# Nanobody mutations at the surface of a VOC domain-containing protein

Target, a VOC domain-containing protein from [Clostridium] aminophilum: MKIIAFYPQIISKDAYSAIKLFEALGFQQFQDKNGSEAFAFYAIRMKDSNGFYVDVVEAERIPGNRDCTAIRMNTDDFDEAYQYLIGKGFLETRDFILNTPPCGKYAFLVSPSGFLIDLCQV

Starting nanobody: QVQLVESGGGLVQAGGTLKLSCAASGSILSNSKVAWYRQAPGKQRELVASITPSGGTDYADSVKGRFTISKDNAENTLYLRMNSLKPEDTAVYYCKASLFTSGRAYFYWGQGTQVTVSS

Structure prediction before any mutation:
């Protein structure tokens, strides 16, 4: 397995406000015209002039009813990455309801200490 | 082009009721998350209520229990029923549609309708 995208993610019920804040920080919505860079189609990927990424995921439901952060982690082998992280004590959560349902393998995984990964097959 | 046009604003005394409407051109409301925002003088625009394509609703804590968002996909119209209005509800109310497709977000805004609640 390879990690082929790794950057911050904001999960919000109000993606517009989050996107506008990152635009004010110099980010723009980004799509690779050739589709060669890893992305999750349910997320809004943003890029700045230095090449840093953040993405924004709009959710209908979020645990605790407030914005949270996750690590965007895209992999070329979801099943291997998933089993590896489960073996390290990560637990899958289904507490998020996304506005744009994913089509493909993905999981929200909570670490033993409580941080969140959005793992996606690309 | 997509256009959103709000109506139903006005002057009302505290404790009163108003119903806002947002008429959309095209059939955008059935495929979009739609919402009401408001902006009071000197303040940032804030989310008031939203409804998803699947019908899920959400409300700001300050309006929960007093305001009701609804939509009519056949009439392509979004509504906000506002009960028990307070002076702090005074703001310009905006209709917004959010369309998310293939990793890109599109946002459409109305021009706003004024709501004034006198004490």
């Amino acid at each position: 397995m390879k990690i082929i995208a790794f950057y911050p993610q904001i999960i919000s019920k109000d993606a517009y406000s989050a996107i506008k804040l990152f635009e004010a920080l110099g980010f723009q919505q980004f799509q690779d015209k050739n589709g060669s860079e890893a992305f999750a189609f349910y997320a809004i990927r943003m890029k700045d002039s230095n090449g840093f990424y953040v993405d924004v995921v709009e959710a209908e439901r979020i645990p605790g009813n407030r914005d949270c952060t996750a690590i965007r982690m895209n992999t070329d082998d979801f099943d291997e990455a998933y089993q590896y992280l489960i073996g390290k004590g990560f637990l899958e959560t289904r507490d998020f309801i996304l506005n744009t349902p994913p089509c493909g393998k993905y999981a929200f995984l909570v670490s033993p200490s409580g941080f969140l990964i959005d793992l996606c097959q690309v | 082009q997509v256009q959103l046009v709000e109506s139903g604003g006005g002057l009302v005394q505290a404790g009163g009721t108003l119903k806002l409407s947002c008429a959309a051109s095209g059939s955008i409301l059935s495929n979009s998350k739609v919402a009401w925002y408001r902006q009071a003088p000197g303040k940032q625009r804030e989310l008031v209520a939203s409804i998803t394509p699947s019908g899920g609703t959400d409300y700001a804590d300050s309006v929960k229990g007093r305001f009701t968002i609804s939509k009519d996909n056949a009439e392509n119209t979004l509504y906000l029923r506002m009960n028990s209005l307070k002076p702090e509800d005074t703001a310009v109310y905006y209709c917004k549609a959010s369309l998310f497709t293939s990793g890109r977000a599109y946002f459409y805004w109305g021009q706003g309708t004024q709501v004034t609640v006198s004490s």

The target site comprises a helix bearing Tyr16 and Ile19, strand residues Ile44, Glu58 and Glu60, and loops that include Lys13, Asp14, Gln29, Gln31, Ala40, Phe41 and Asn99. Numbering is sequential along each chain and follows no antibody scheme.

All structures and binding outcomes here are computed predictions, not measurements. Each candidate mutates the baseline, the best nanobody so far, and is compared with it.

## 1. Threonine 52 to phenylalanine

Threonine 52 to phenylalanine is evaluated for its effect on binding, and the prediction is strongly favorable. In CDR2, threonine touches target Glu60; the ring also reaches target Asn99, as binder Pro53 now does. The larger side chain probably covers this polar surface more fully. This candidate becomes the baseline.

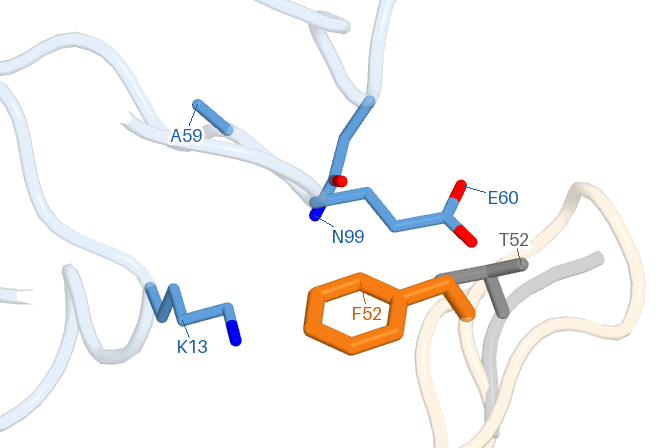
Threonine 52 (gray) to phenylalanine (orange), with target Lys13, Ala59, Glu60 and Asn99 (blue). Dashes in these pictures mark polar contacts in a single prediction; some don't hold up in repeat predictions, and the text doesn't count them.

## 2. Arginine 104 to leucine, phenylalanine 107 to tyrosine

Should both CDR3 mutations be made, recognition is predicted to deteriorate sharply. Leu104 keeps target Gln29 and adds Gln31, while Tyr107 lies against target Tyr16 and Ile19 as phenylalanine does. These contacts do not explain the loss, and the baseline stands.

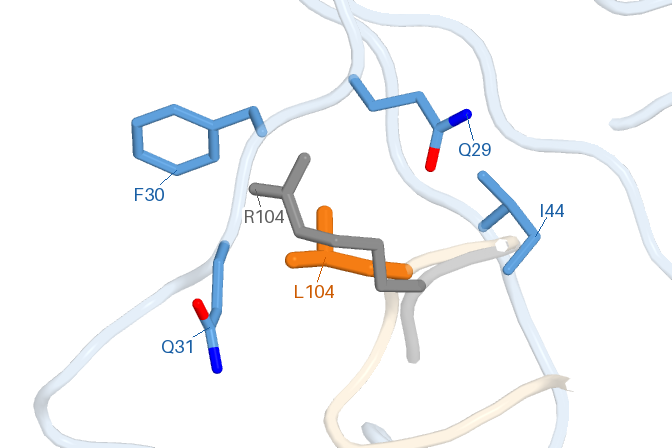
Arginine 104 to leucine, with target Gln29, Gln31 and Ile44.

## 3. Phenylalanines 100 and 107 to tyrosine

The double tyrosine variant performs far worse than the baseline in prediction and cannot be placed reliably. In the baseline, Phe100 meets target Ala15 and Glu58, and Phe107 meets the target helix. Burying added hydroxyls may be costly, but neither mutation can be singled out. Both are dropped.

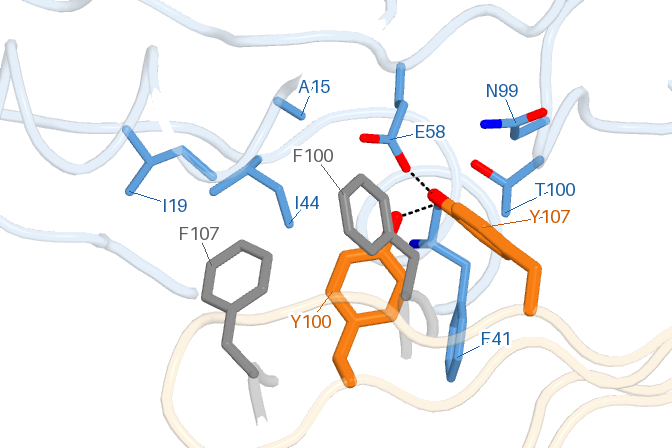
Phenylalanines 100 and 107 to tyrosine, with target Ala15, Ile19, Ile44 and Glu58.

## 4. Serine 102 to valine

It would seem that serine 102 to valine leaves predicted affinity lower. This CDR3 residue trades a backbone hydrogen bond to target Gln31 for packing against target Ala40 and Phe41. Although binder Trp109 gains a hydrogen bond to target Tyr16, the branched side chain may suit the loop less well. Serine stays.

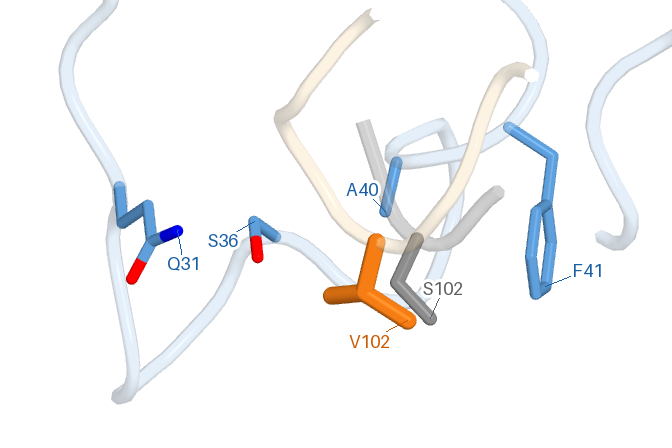
Serine 102 to valine, with target Gln31, Ala40 and Phe41.

## 5. Phenylalanine 52 to threonine, glycine 56 to lysine

With these CDR2 mutations, modelled binding weakens greatly. Lys56 rests against target Glu60, which glycine only grazes, but Thr52 makes no lasting contact. Binder Pro53 loses target Asn99, and binder Ser54 loses its hydrogen bond to Glu60. Removing the ring is the likely cause, given candidate 1, though lysine may contribute. Neither is kept.

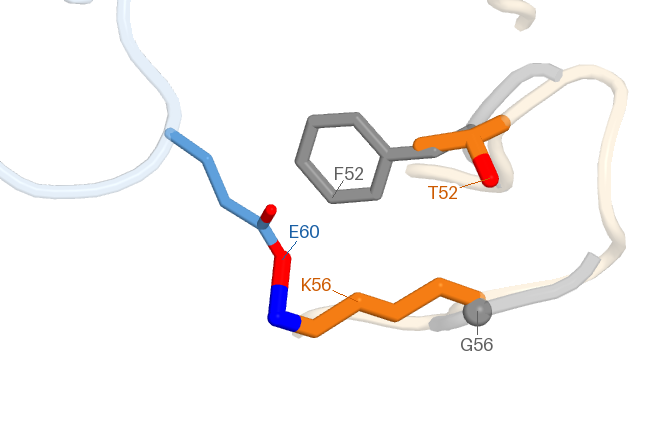
Phenylalanine 52 to threonine and glycine 56 to lysine near target Glu60, with the old binder laid onto the new pose.

## 6. Proline 53 to serine, alanine 105 to tryptophan

The binder is changed in CDR2 and CDR3. What follows for predicted binding is no net effect. Ser53 replaces packing against target Asn99 with a backbone hydrogen bond. Trp105 keeps target Gln29 and Ile44, adding Phe41 and a hydrogen bond to the Ala40 backbone. The pose shifts, and binder Phe100 leaves target Glu58 for Ala40 and Phe41, so gains and losses may cancel. The baseline remains.

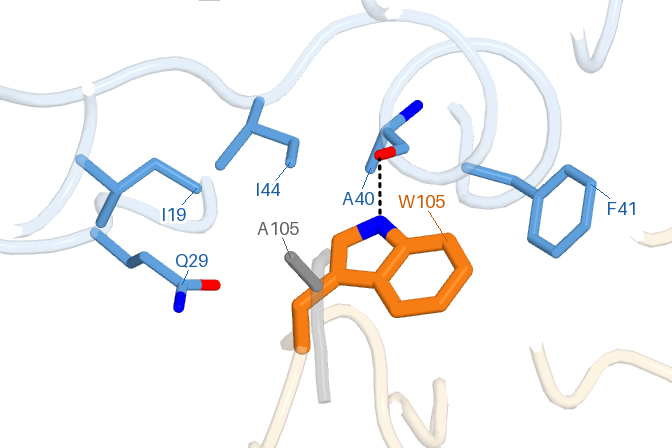
Alanine 105 to tryptophan, with target Gln29, Ala40, Phe41 and Ile44.

## 7. Phenylalanine 100 to leucine, arginine 104 to asparagine

This pair is evaluated for binding, and the computed call is strongly unfavorable. No dependable pose emerges. The shorter side chains may give up the packing of Phe100 against target Ala15 and Glu58, or of Arg104 against target Gln29. Both mutations are discarded.

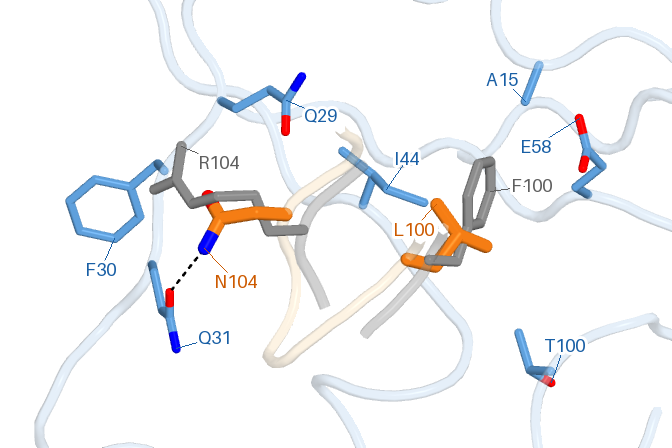
Phenylalanine 100 to leucine and arginine 104 to asparagine, with target Ala15, Gln29 and Glu58.

## 8. Aspartate 58 to glutamine, phenylalanine 107 to leucine

Should these mutations be made, recognition is expected to deteriorate severely. The pose is uncertain, but neutral glutamine cannot keep the CDR2 salt bridge to target Lys13, and leucine offers target Tyr16 and Ile19 no ring. Either loss could matter, and the baseline stands.

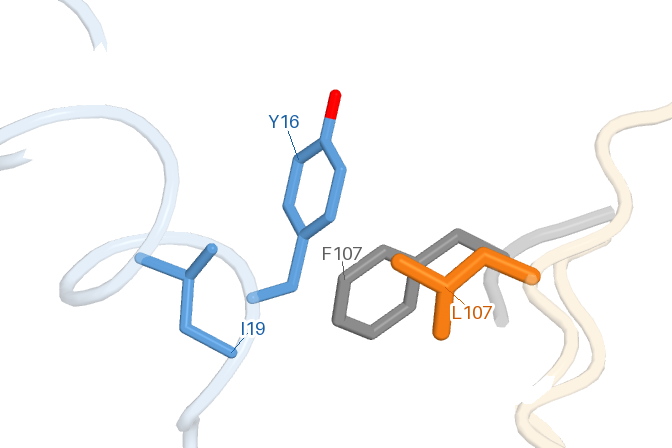
Phenylalanine 107 to leucine, laid onto the earlier pose, with target Tyr16 and Ile19.

## 9. Lysine 33 to methionine, phenylalanine 107 to leucine

This variant is predicted to perform far worse than the baseline, and its placement is unresolved. In CDR1, Lys33 forms a salt bridge with target Glu58 and a hydrogen bond to the target Lys13 backbone. Methionine's side chain can do neither, though Leu107 again confounds the comparison. The pair is dropped.

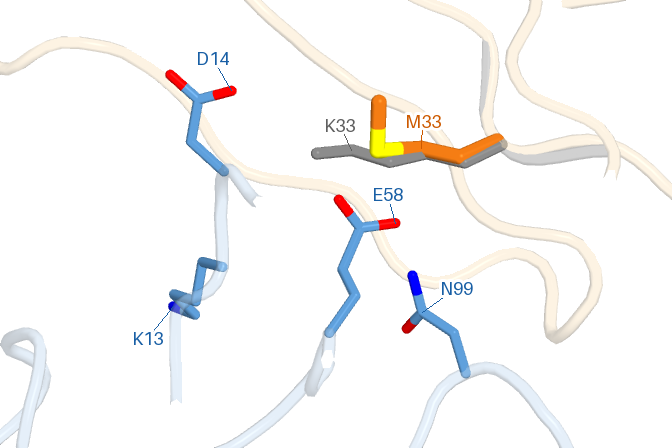
Lysine 33 to methionine, laid onto the earlier pose, with target Lys13, Asp14 and Glu58.

## 10. Glycine 56 to lysine, aspartate 58 to arginine

With both mutations, predicted binding weakens greatly, and no reliable arrangement is found. Lys56 could complement target Glu60, but Arg58 replaces the acidic partner of target Lys13 with a positive charge, plausibly turning attraction into repulsion. Neither is retained.

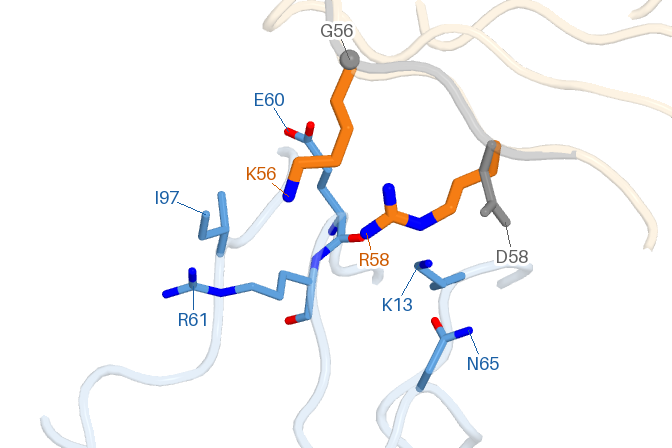
Glycine 56 to lysine and aspartate 58 to arginine, laid onto the earlier pose, with target Lys13 and Glu60.

## 11. Proline 53 to valine, lysine 96 to tyrosine

It would seem that this pair leaves predicted affinity much higher. Val53 keeps the packing against target Asn99 and adds a backbone hydrogen bond, perhaps because valine has the amide hydrogen that proline lacks. In CDR3, Tyr96 settles against target Tyr16, which lysine only brushes. Binder Lys33 also reaches Asn99. The contributions are not separated, and both mutations enter the baseline.

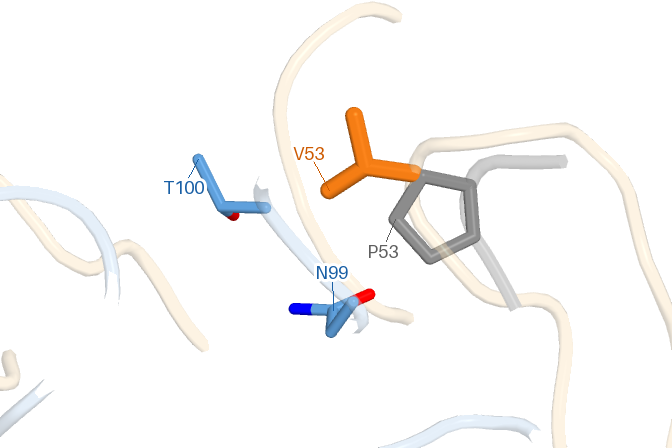
Proline 53 to valine, with target Asn99 and Thr100.

## 12. Phenylalanine 107 to tyrosine

The binder is changed by phenylalanine 107 to tyrosine alone, with no net effect on modelled binding. The ring keeps target Tyr16 but exchanges Ile19 packing for a hydrogen bond to target Gln29, while other CDR3 residues gain target Ala40 and Phe41. This tolerance suggests that the losses in candidates 2 and 3 involve the partner mutations or the earlier background. Phenylalanine stays.

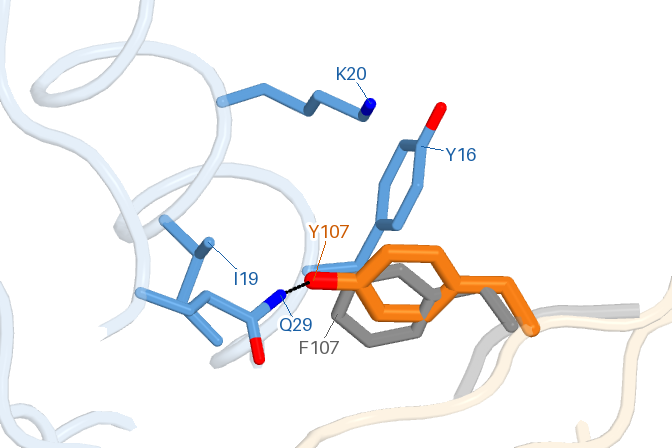
Phenylalanine 107 to tyrosine, with target Tyr16, Ile19 and Gln29.

## 13. Aspartate 58 to glutamate, glycine 103 to glutamine

These mutations are evaluated together, and the prediction is strongly unfavorable. Binder Glu58 retains the salt bridge to target Lys13 without aspartate's packing, and Gln103 presses against target Gln31, which glycine only skims. Binder Lys33 loses packing against target Glu58 and Asn99, and framework Tyr37 loses its hydrogen bond to target Asp14. Added bulk at either position may displace these neighbors. Both mutations are dropped.

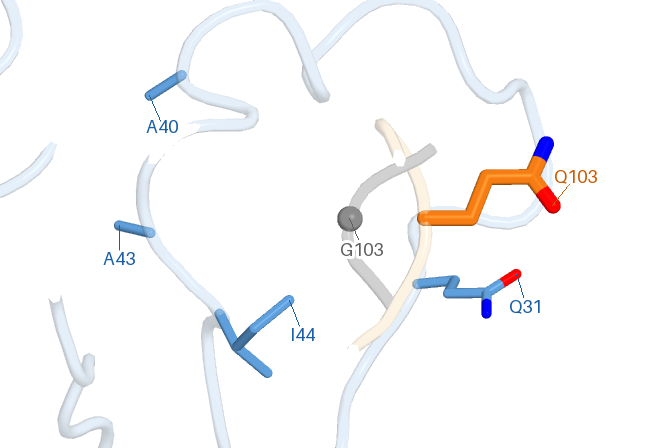
Glycine 103 to glutamine, with target Gln31, Ala40, Ala43 and Ile44.

## 14. Glycine 56 to glutamate

Should glycine 56 become glutamate, recognition is predicted to continue essentially unaltered. The new side chain lies against target Glu60, where repulsion between like charges may offset the added contact. Glycine stays.

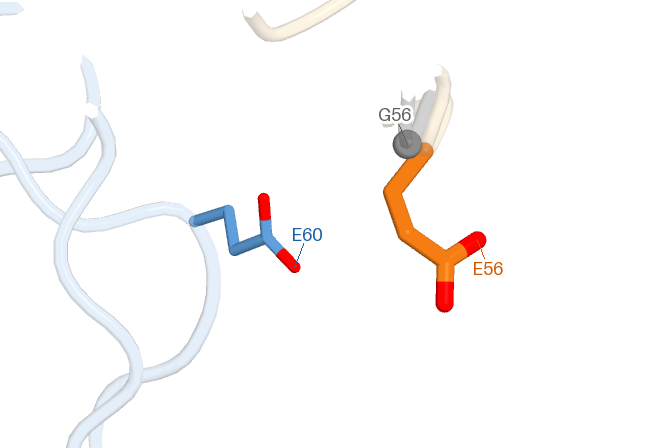
Glycine 56 to glutamate, with target Glu60.

## 15. Tyrosine 96 to valine

The valine variant performs on par with the baseline in prediction. It loses steady contact with target Tyr16, so a ring here appears dispensable. The gain in candidate 11 may therefore owe more to Val53 or to removing lysine. The baseline is unchanged.

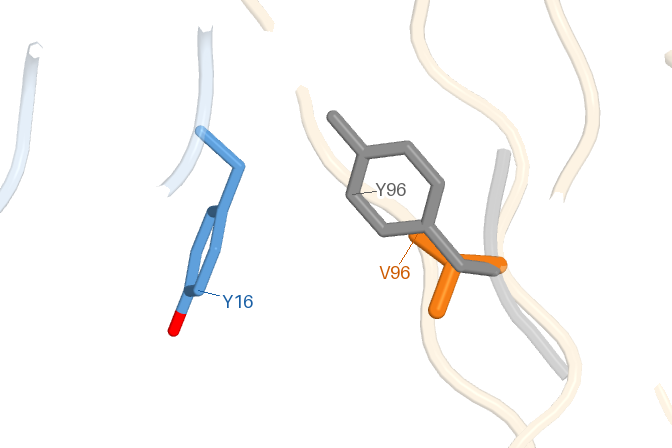
Tyrosine 96 to valine, with target Tyr16.

## 16. Tyrosine 96 and arginine 104 to leucine

It would seem that the two leucines leave computed affinity higher. Leu96 preserves packing against target Tyr16, position 104 moves from target Gln29 to Gln31, and binder Thr101 gains target Phe41. Aliphatic side chains may let CDR3 settle better, but neither mutation is isolated, and Leu104 also occurs in the unfavorable candidate 2. Both enter the baseline.

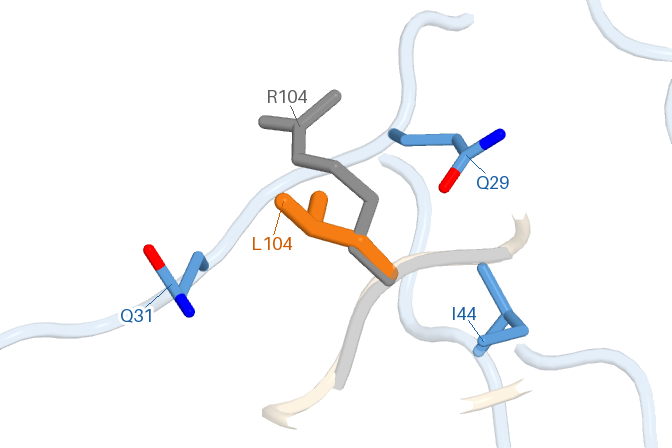
Arginine 104 to leucine, with target Gln29, Gln31 and Ile44.

## 17. Phenylalanine 52 to leucine, leucine 96 to phenylalanine

With this exchange, predicted binding weakens greatly. Leu52 keeps target Glu60 and Asn99 but loses Ala59, while Phe96 still meets target Tyr16. Asn99 loses its contact with binder Lys33 and its hydrogen bond with binder Val53, and framework Leu47 leaves target Asp14. Since position 96 tolerates tyrosine, the missing ring at 52 is the likelier cause. Neither mutation is kept.

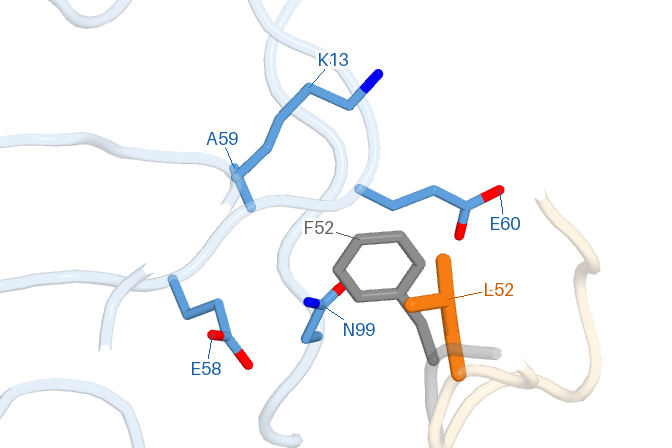
Phenylalanine 52 to leucine, with target Ala59, Glu60 and Asn99.

## Final design and target preferences

Candidate 16 is the best overall, with a confidently modelled interface and predicted binding far better than at the start. It carries threonine 52 to phenylalanine, proline 53 to valine, lysine 96 to leucine and arginine 104 to leucine.

Final nanobody: QVQLVESGGGLVQAGGTLKLSCAASGSILSNSKVAWYRQAPGKQRELVASIFVSGGTDYADSVKGRFTISKDNAENTLYLRMNSLKPEDTAVYYCLASLFTSGLAYFYWGQGTQVTVSS

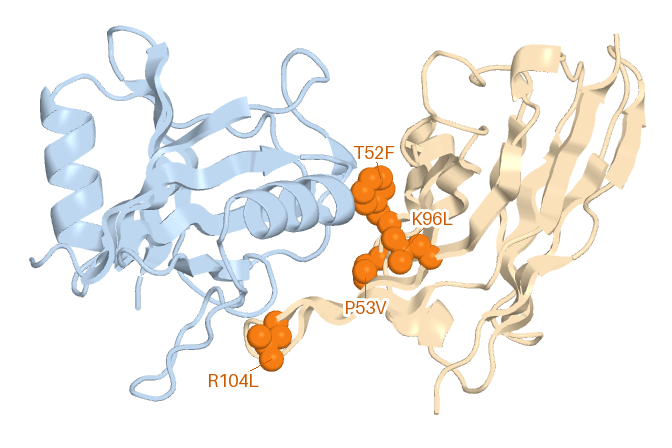
The final complex, with the target pale blue, the binder pale orange and the mutated side chains as orange spheres.

The predictions most clearly favor an aromatic ring at binder position 52, against target Ala59, Glu60 and Asn99. Valine at 53, hydrogen-bonded through its backbone to Asn99, and leucines at 96 and 104, facing target Tyr16 and Gln31, are supported only in combinations.

They also favor keeping complementary charges, with binder Lys33 opposite target Glu58 and binder Asp58 opposite target Lys13. Binder aromatics supply much of the remaining surface: Phe100 lies against target Tyr42, Ile44 and Glu58, while Tyr37, Phe107 and Trp109 gather around target Tyr16. Tyrosine can also serve at 107. Small residues at binder 102 and 103 appear to suit backbone hydrogen bonding to target Gln31 and Ala40.

The predictions disfavor a smaller residue at binder 52 and valine at 102. On the weaker evidence of paired mutations, they also argue against removing the charge at 33, altering Asp58, replacing Phe100, enlarging Gly103, or placing lysine at 56 or leucine at 107.